# Nanobody design against a Metakinetoplastina peptidylprolyl isomerase

A phenylalanine set in a loop among glycines, proline and isoleucines was the most distinctive residue of this site on a peptidylprolyl isomerase from Metakinetoplastina. The site also offered a cluster of aromatic side chains and several charged ones.

Target sequence: MSRNDCVMMDKIIEGDGKTIPRQGSIVTLDYVGYLPDGRKFDSTIERGKPFVFRVGCGEVIKGWDEGIVQMSKGERSRLTMPPSLAFGSTGFPGIIPPNTVIVFEVTLLDVV

Starting nanobody: DVQLVESGGGLVQPGGSLRLSCAASGFISRIRVVSWFRQAPGKEREFIGAIAWKSSTPYYAVSEKGRFTISRDNSKNTLYLQMNSLRPEDTAVYYCAARLFLVGVPSAGLADYWGQGTLVTVSS

Backbone model:
Amino acid sequence: MSRNDCVMMDKIIEGDGKTIPRQGSIVTLDYVGYLPDGRKFDSTIERGKPFVFRVGCGEVIKGWDEGIVQMSKGERSRLTMPPSLAFGSTGFPGIIPPNTVIVFEVTLLDVV
Amino acid sequence: DVQLVESGGGLVQPGGSLRLSCAASGFISRIRVVSWFRQAPGKEREFIGAIAWKSSTPYYAVSEKGRFTISRDNSKNTLYLQMNSLRPEDTAVYYCAARLFLVGVPSAGLADYWGQGTLVTVSS
């Protein structure tokens, strides 16, 4: 049943290589999320504020908890994730279809 | 800022119905998702369901058994929770919550804004 799914990471801008989140770190991000057809479905830029959460604690989709711990402060990366690490077979009605691959461009702004 | 105000709570007999409202004001153009939660005395807060701010299609907790319906009024920036066939175990403070971002897990209770809650008491 379970596939060995992982987040595909493509670095766009290097981070500091030193300040790396651990489970329980509080992280501050900018991001844009894309559907496979290129439509944006979510964005910190359009909302006018960064996103803050505690990583590795199930507060966000699994692909974020798994991918963001691989980034360093200042890094901008593209994270491509299968539905099992994103919105799954449910999706989010009205916004994310079932079983949809999701792409994020994420900038890690701060780690506490 | 976004402000959320719940209303419609009160005392109801078992088998009765109530409709709760969540009125949103302030910078509401930034809202992506609005959710209903409840917290019974001595219990952890429980996710009921959510709806994308501009959608007519709600999403419910896996444990939800179809007695509750989430809807919204496009013209009034208001979401509703219609509760039917109420039982004493539905007694709780009911909260509306708003998220500005979609990536939060609905059931995790990660929200940018919370209302103050409205008490529903179901008493036999």

Structures and outcomes alike were predicted and scored by computer, not measured at the bench. Numbering ran sequentially along each chain, without an antibody scheme.

At the start, binder CDR1 and CDR2 residues lay against that phenylalanine, target Phe92, and its loop. In the binder's CDR3, Leu102 met target Phe41, Phe87, Phe92, Ile95 and Ile96, while binder Val103 met target Tyr31, Phe51, Trp64 and Phe104. Every change was in the binder, and each mutant was built from and compared with the incumbent, the best design so far.

## 1. Pro106→Gly

Pro106→Gly in CDR3 was superior by the score and became the incumbent. The proline had only grazed target Phe92, and glycine made no lasting contact. Elsewhere, binder Ala50 and Tyr59 settled against target Phe92 and binder Arg32 against target Ile95, while a salt bridge to target Asp42 and a backbone hydrogen bond to target Ile61 disappeared. A more flexible CDR3 may have let the nanobody sit closer to the target's loop.

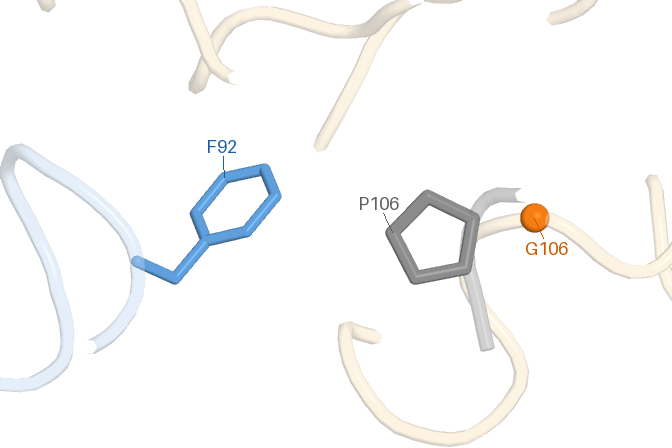
Pro106→Gly beside target Phe92, with the old side chain gray, the new residue orange and the target blue. The close-ups each come from a single predicted structure, whose polar contacts are dashed; the text counts only contacts that most of the models share.

## 2. Leu102→Lys

Leu102→Lys in CDR3 was predicted to be very harmful and was dropped. Leucine had nestled among the target's phenylalanines and isoleucines, its backbone hydrogen-bonded to target Asp42. The mutant could not be placed reliably, plausibly because burying a charge in so oily a pocket is costly.

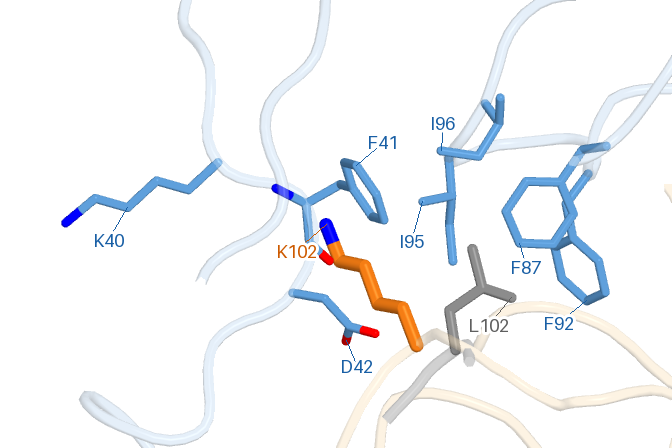
Leu102→Lys, overlaid on the earlier pose, among target Phe41, Asp42, Phe87, Phe92, Ile95 and Ile96.

## 3. Thr57→Val

Thr57→Val in CDR2 was predicted to be harmless, but brought no gain and was not kept. Both side chains rested on target Pro93. They are similar in shape, so threonine's hydroxyl appeared to contribute little.

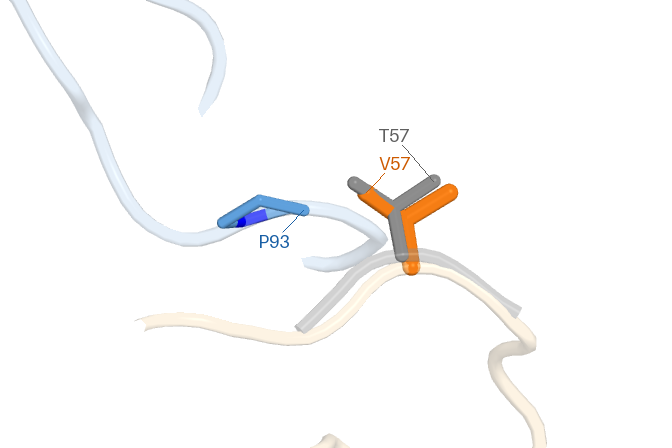
Thr57→Val next to target Pro93.

## 4. Val33→Phe

With Val33→Phe in CDR1, the mutant was far inferior by the score, and the incumbent stood. The ring touched target Phe92 as valine had, but binder Phe101 lost contact with target Asp42, and binder Val103 lost its backbone bond to that residue and its contact with target Val60. The added bulk probably shifted CDR3.

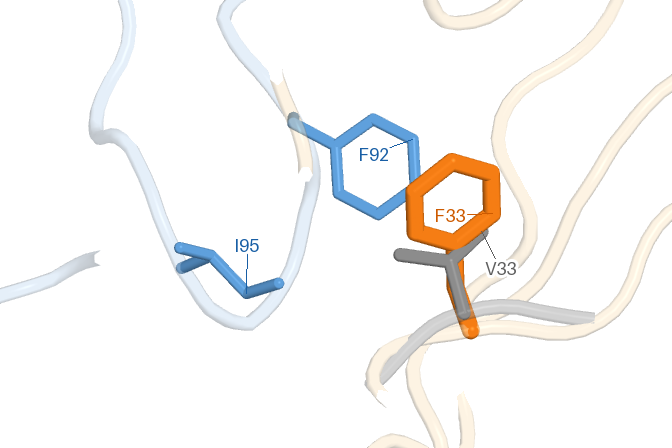
Val33→Phe with target Phe92 and Ile95.

## 5. Val33→Tyr and Phe101→Asn

Together, Val33→Tyr in CDR1 and Phe101→Asn in CDR3 were predicted to be very harmful, and neither was kept. Tyrosine stayed on target Phe92. Asparagine traded most of the phenylalanine's broad packing for hydrogen bonds to target Tyr31, Asp42, Arg47 and the Ser43 backbone. The previous mutant made a ring at binder position 33 the likely suspect, but the two effects could not be separated.

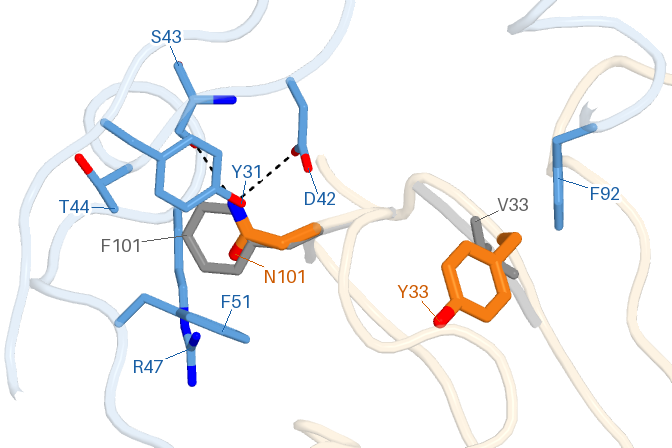
Val33→Tyr and Phe101→Asn with target Tyr31, Asp42, Arg47, Phe51 and Phe92.

## 6. Ala50→Val

Ala50→Val in CDR2 was far inferior by the score and was discarded. Valine still met target Phe92, but binder Tyr59 came off that ring and binder Arg32 left target Ile95, undoing part of the rearrangement seen with Pro106→Gly. The branched side chain may have held the target's loop away.

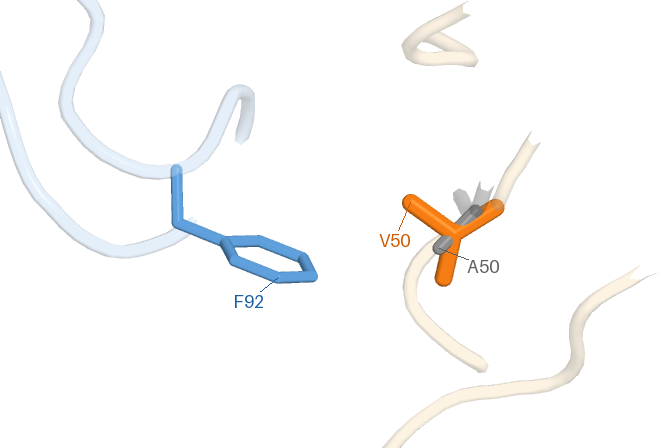
Ala50→Val beside target Phe92.

## 7. Leu100→Gln

Leu100→Gln in CDR3 was about level by the score, so leucine stayed. It had only brushed target Asp42 and Arg47. Glutamine formed a backbone hydrogen bond to target Arg47, while binder Arg30 lost its bond to that arginine's backbone, perhaps an even exchange.

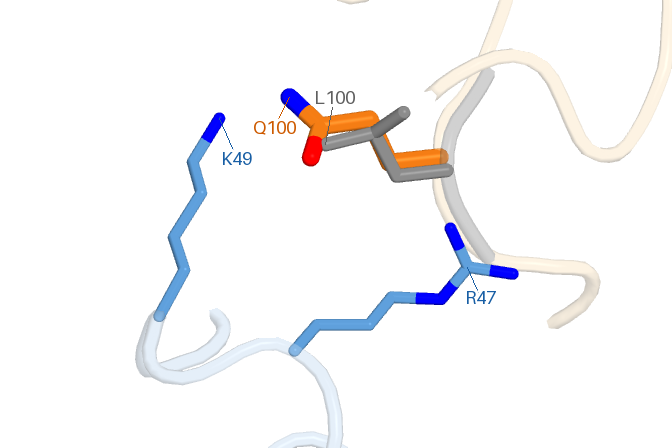
Leu100→Gln near target Arg47 and Lys49.

## 8. Gly104→Asp

Gly104→Asp in CDR3 was predicted to be severely harmful and was set aside. Glycine had lain lightly against target Glu59 and Val60, and the mutant gave no trustworthy pose. Lack of room for a side chain was a plausible cause, possibly compounded by repulsion from target Glu59.

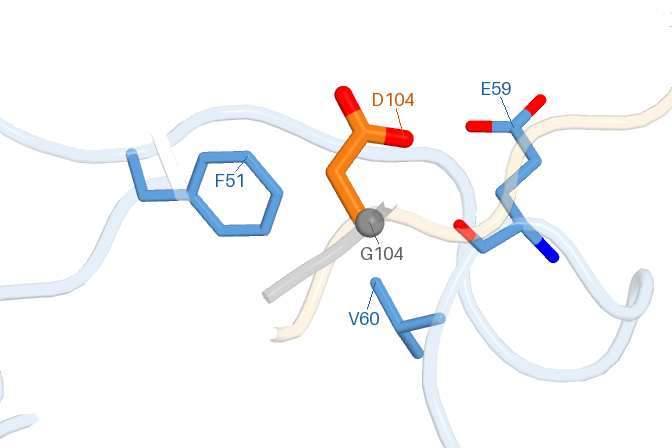
Gly104→Asp with target Phe51, Glu59 and Val60.

## 9. Ala52→Tyr

The CDR2 mutant Ala52→Tyr was far inferior by the score and went no further. Alanine had touched target Ile95, and tyrosine reached target Phe92 as well. However, binder Ala50 and Arg32 lost their contacts with that loop, suggesting that the large ring made its own contact by displacing its neighbours.

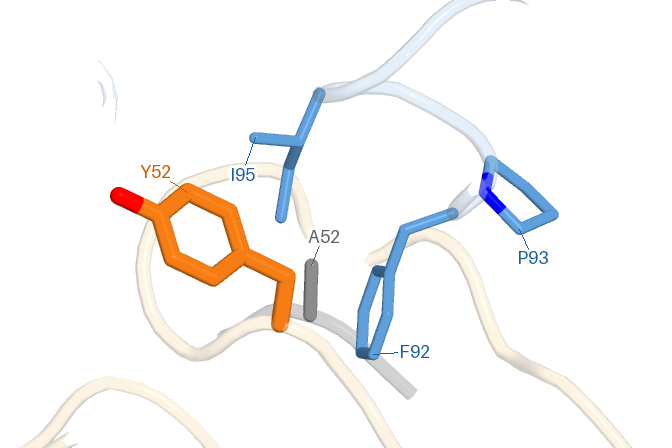
Ala52→Tyr against target Phe92, Pro93 and Ile95.

## 10. Phe101→Gly and Gly109→Arg

The CDR3 pair Phe101→Gly and Gly109→Arg was predicted to be helpful, and both entered the incumbent. Removing the ring gave up packing against target Tyr31, Ser43, Thr44 and Phe51, leaving faint contact with target Asp42 and Arg47. The arginine, replacing a glycine with no stable partner, formed a salt bridge with target Glu59, despite lying near the like charge of target Arg54. The bridge may have outweighed the lost packing, or the new glycine may have relaxed the loop; neither change was tested alone.

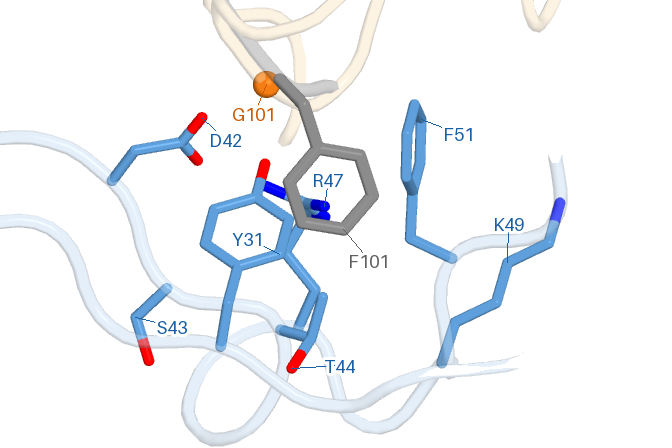
Phe101→Gly with target Tyr31, Asp42, Ser43, Thr44, Arg47 and Phe51.

## 11. Ala50→Tyr

Ala50→Tyr in CDR2 was inferior by the score to the new incumbent and was rejected. Tyrosine extended from target Phe92 to Pro93, but binder Tyr59 again lost target Phe92, and binder Leu102 lost target Phe87. As with valine, outgrowing alanine seemed to disturb the surrounding packing, although the penalty did not simply follow size.

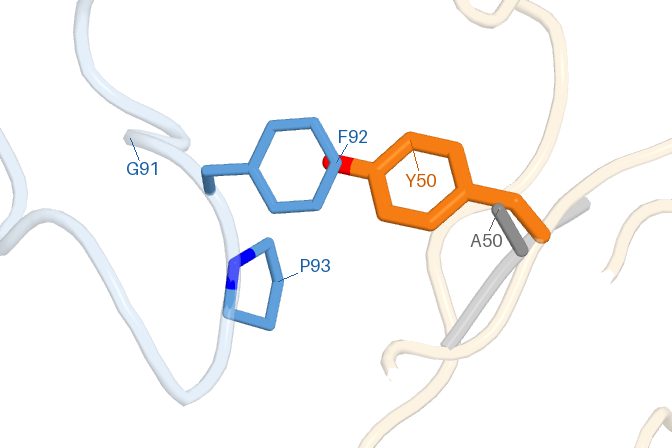
Ala50→Tyr beside target Gly91, Phe92 and Pro93.

## 12. Val33→Ile

Val33→Ile in CDR1 was predicted to be harmless, without displacing the incumbent. Isoleucine kept target Phe92 and picked up target Ile95, which binder Arg32 released. The position apparently had room for an extra methyl group, though not for a ring.

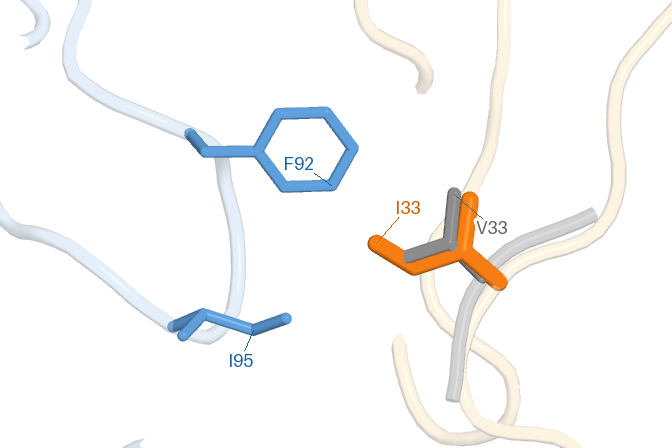
Val33→Ile with target Phe92 and Ile95.

## 13. Val105→Ile

Val105→Ile in CDR3 was predicted to be harmful, and valine was retained. Either residue lay on target Phe92, but the mutant lost the backbone bond from binder Val103 to target Asp42 and the contact of binder Arg32 with target Ile95. Here even one methyl group may have nudged CDR3 out of place.

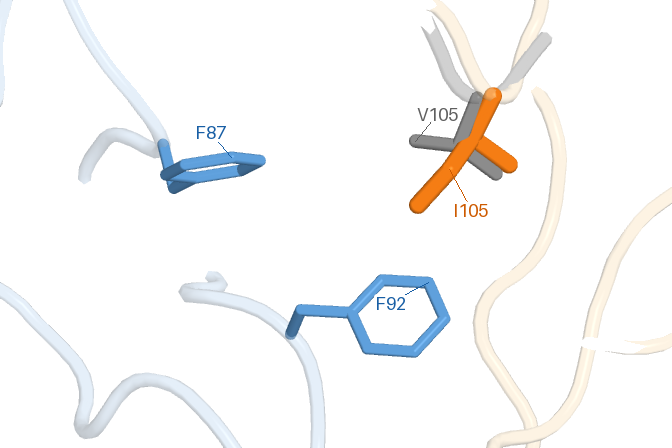
Val105→Ile near target Phe87 and Phe92.

## 14. Thr57→Ser

The score barely distinguished Thr57→Ser in CDR2 from the incumbent, which stayed. Serine preserved the contact with target Pro93, although binder Leu100 slipped off target Arg47. Along with the valine result, this suggested that several small side chains could serve here.

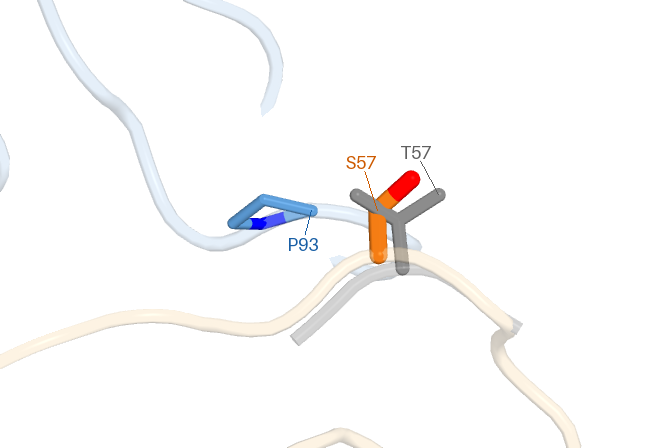
Thr57→Ser next to target Pro93.

## 15. Arg99→Asn

Arg99→Asn in CDR3 was superior by the score and was carried forward. Arginine had only skimmed target Phe51, and asparagine had no persistent target contact. The gains lay elsewhere, as target Arg47 acquired a hydrogen bond with the backbone of binder Val103 and a salt bridge with binder Asp112. Removing a positive charge may have freed that aspartate to pair with the target's arginine.

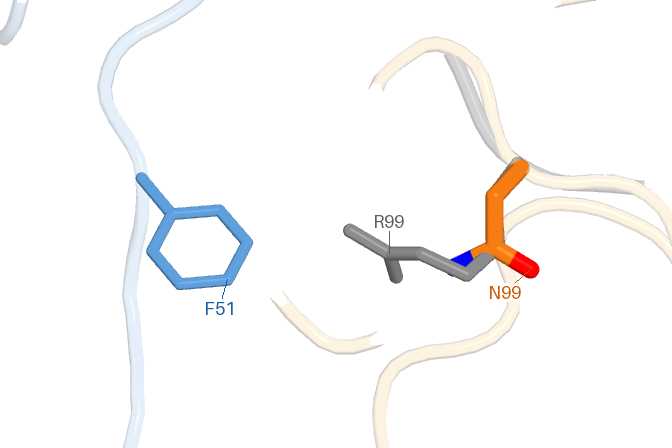
Arg99→Asn near target Phe51.

## 16. Pro58→Asp

Pro58→Asp in CDR2 was inferior by the score and was not adopted. Proline had been at the edge of contact with target Pro93, and aspartate found no steady partner. Binder Tyr59 lost target Thr90 and Phe92, and binder Val105 also left that ring. Proline's rigidity probably helped to position the adjacent tyrosine.

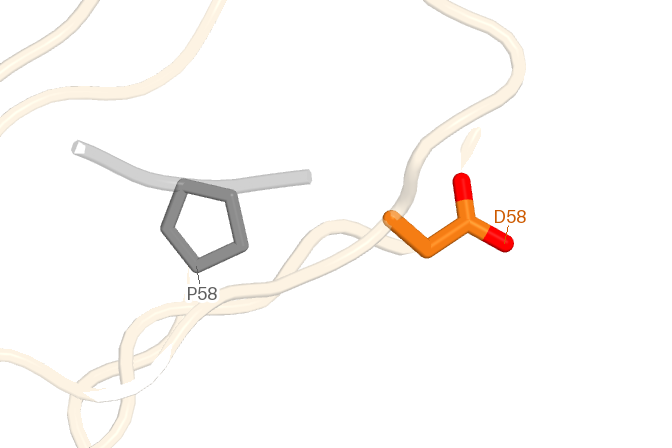
Pro58→Asp, with the old binder overlaid on the new pose and no target residue near enough to draw.

## 17. Gly104→His

Gly104→His in CDR3 was predicted to be very harmful, so glycine remained. Histidine pressed against target Phe51, which glycine had scarcely reached. Binder Val103 then engaged target Ile61 but lost target Tyr31 and its backbone bonds to target Asp42 and Arg47. Since aspartate had also fared badly, the loop likely needed glycine's small size or backbone freedom.

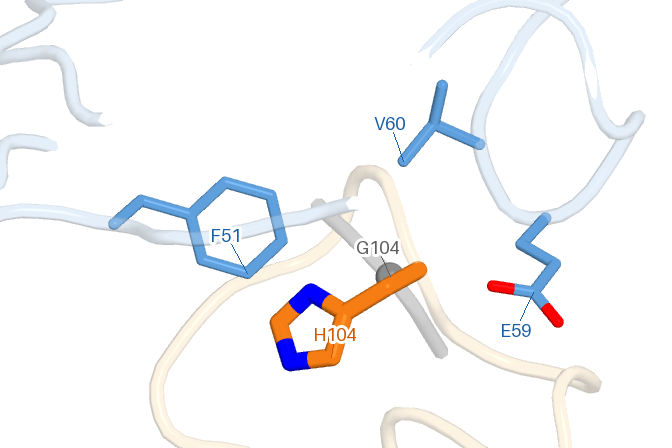
Gly104→His with target Phe51, Glu59 and Val60.

## 18. Tyr59→Phe

Tyr59→Phe in CDR2 was predicted to be harmless and left the incumbent in place. Both rings covered target Thr90, Phe92 and Pro93, implying that the aromatic surface mattered more than the hydroxyl.

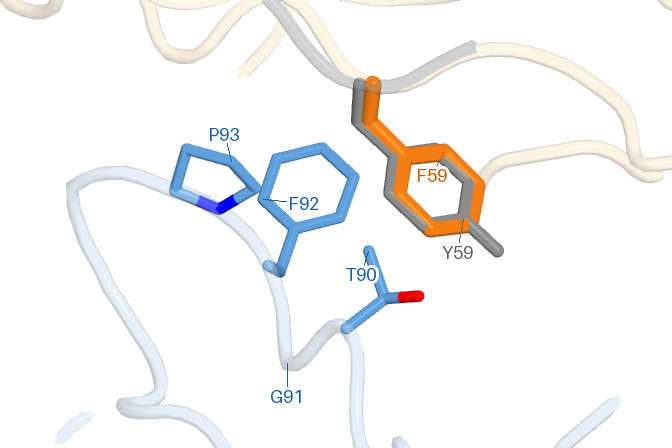
Tyr59→Phe against target Thr90, Gly91, Phe92 and Pro93.

## 19. Leu102→Phe and Arg109→Gln

Combining Leu102→Phe and Arg109→Gln in CDR3 gave a mutant far inferior by the score, and neither change was kept. Phenylalanine retained leucine's partners and added packing against target Asp42, but binder Val33 lost target Phe92. Glutamine reduced the salt bridge with target Glu59 to a glancing contact. Crowding in the pocket, the missing charge or both could have been responsible.

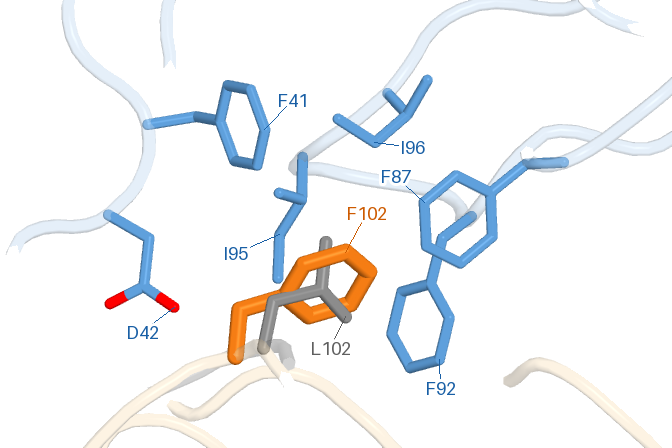
Leu102→Phe among target Phe41, Asp42, Phe87, Phe92, Ile95 and Ile96.

## The resulting design

The best design was mutant 15, carrying Arg99→Asn, Phe101→Gly, Pro106→Gly and Gly109→Arg. It was far superior to the start by the score, and its interface was predicted with confidence.

Final nanobody: DVQLVESGGGLVQPGGSLRLSCAASGFISRIRVVSWFRQAPGKEREFIGAIAWKSSTPYYAVSEKGRFTISRDNSKNTLYLQMNSLRPEDTAVYYCAANLGLVGVGSARLADYWGQGTLVTVSS

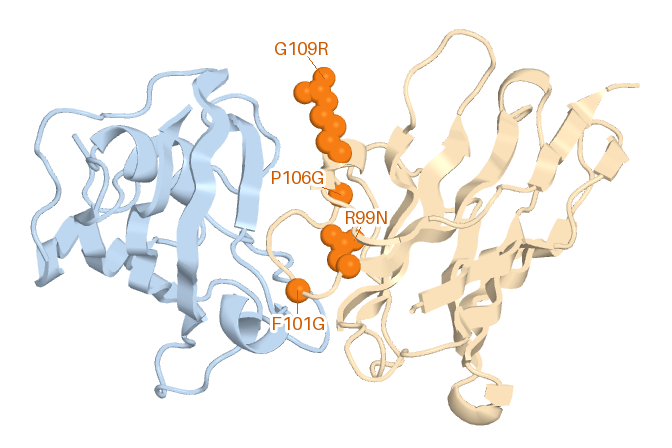
The whole final complex, with the target pale blue, the binder pale orange and side chains that differ from the start as orange spheres.

## What the predictions favored

At the centre, the predictions favored an aliphatic CDR3 tip. Binder Leu102 filled the target's phenylalanine and isoleucine pocket, binder Val103 (never varied) lay in the aromatic cluster, and both backbones bonded to target Asp42. Glycine was preferred at binder positions 104 and 106.

Around target Phe92, they favored compact binder side chains: valine or isoleucine at 33, alanine at 50 and 52, and valine at 105. Proline at binder position 58 and a ring at 59 completed that face, while position 57 accepted threonine, valine or serine.

At the charged edges, the favored design paired binder Arg109 with target Glu59 and binder Asp112 with target Arg47 and Lys49, and had a neutral residue at binder position 99. The arginine's own contribution was never isolated.

The changes to avoid in the binder, by these predictions, were a charge at 102, a side chain at 104, aspartate at 58, a ring at 33 or 52, and extra bulk at 50 or 105. Larger residues often kept or added contacts of their own while their neighbours lost theirs.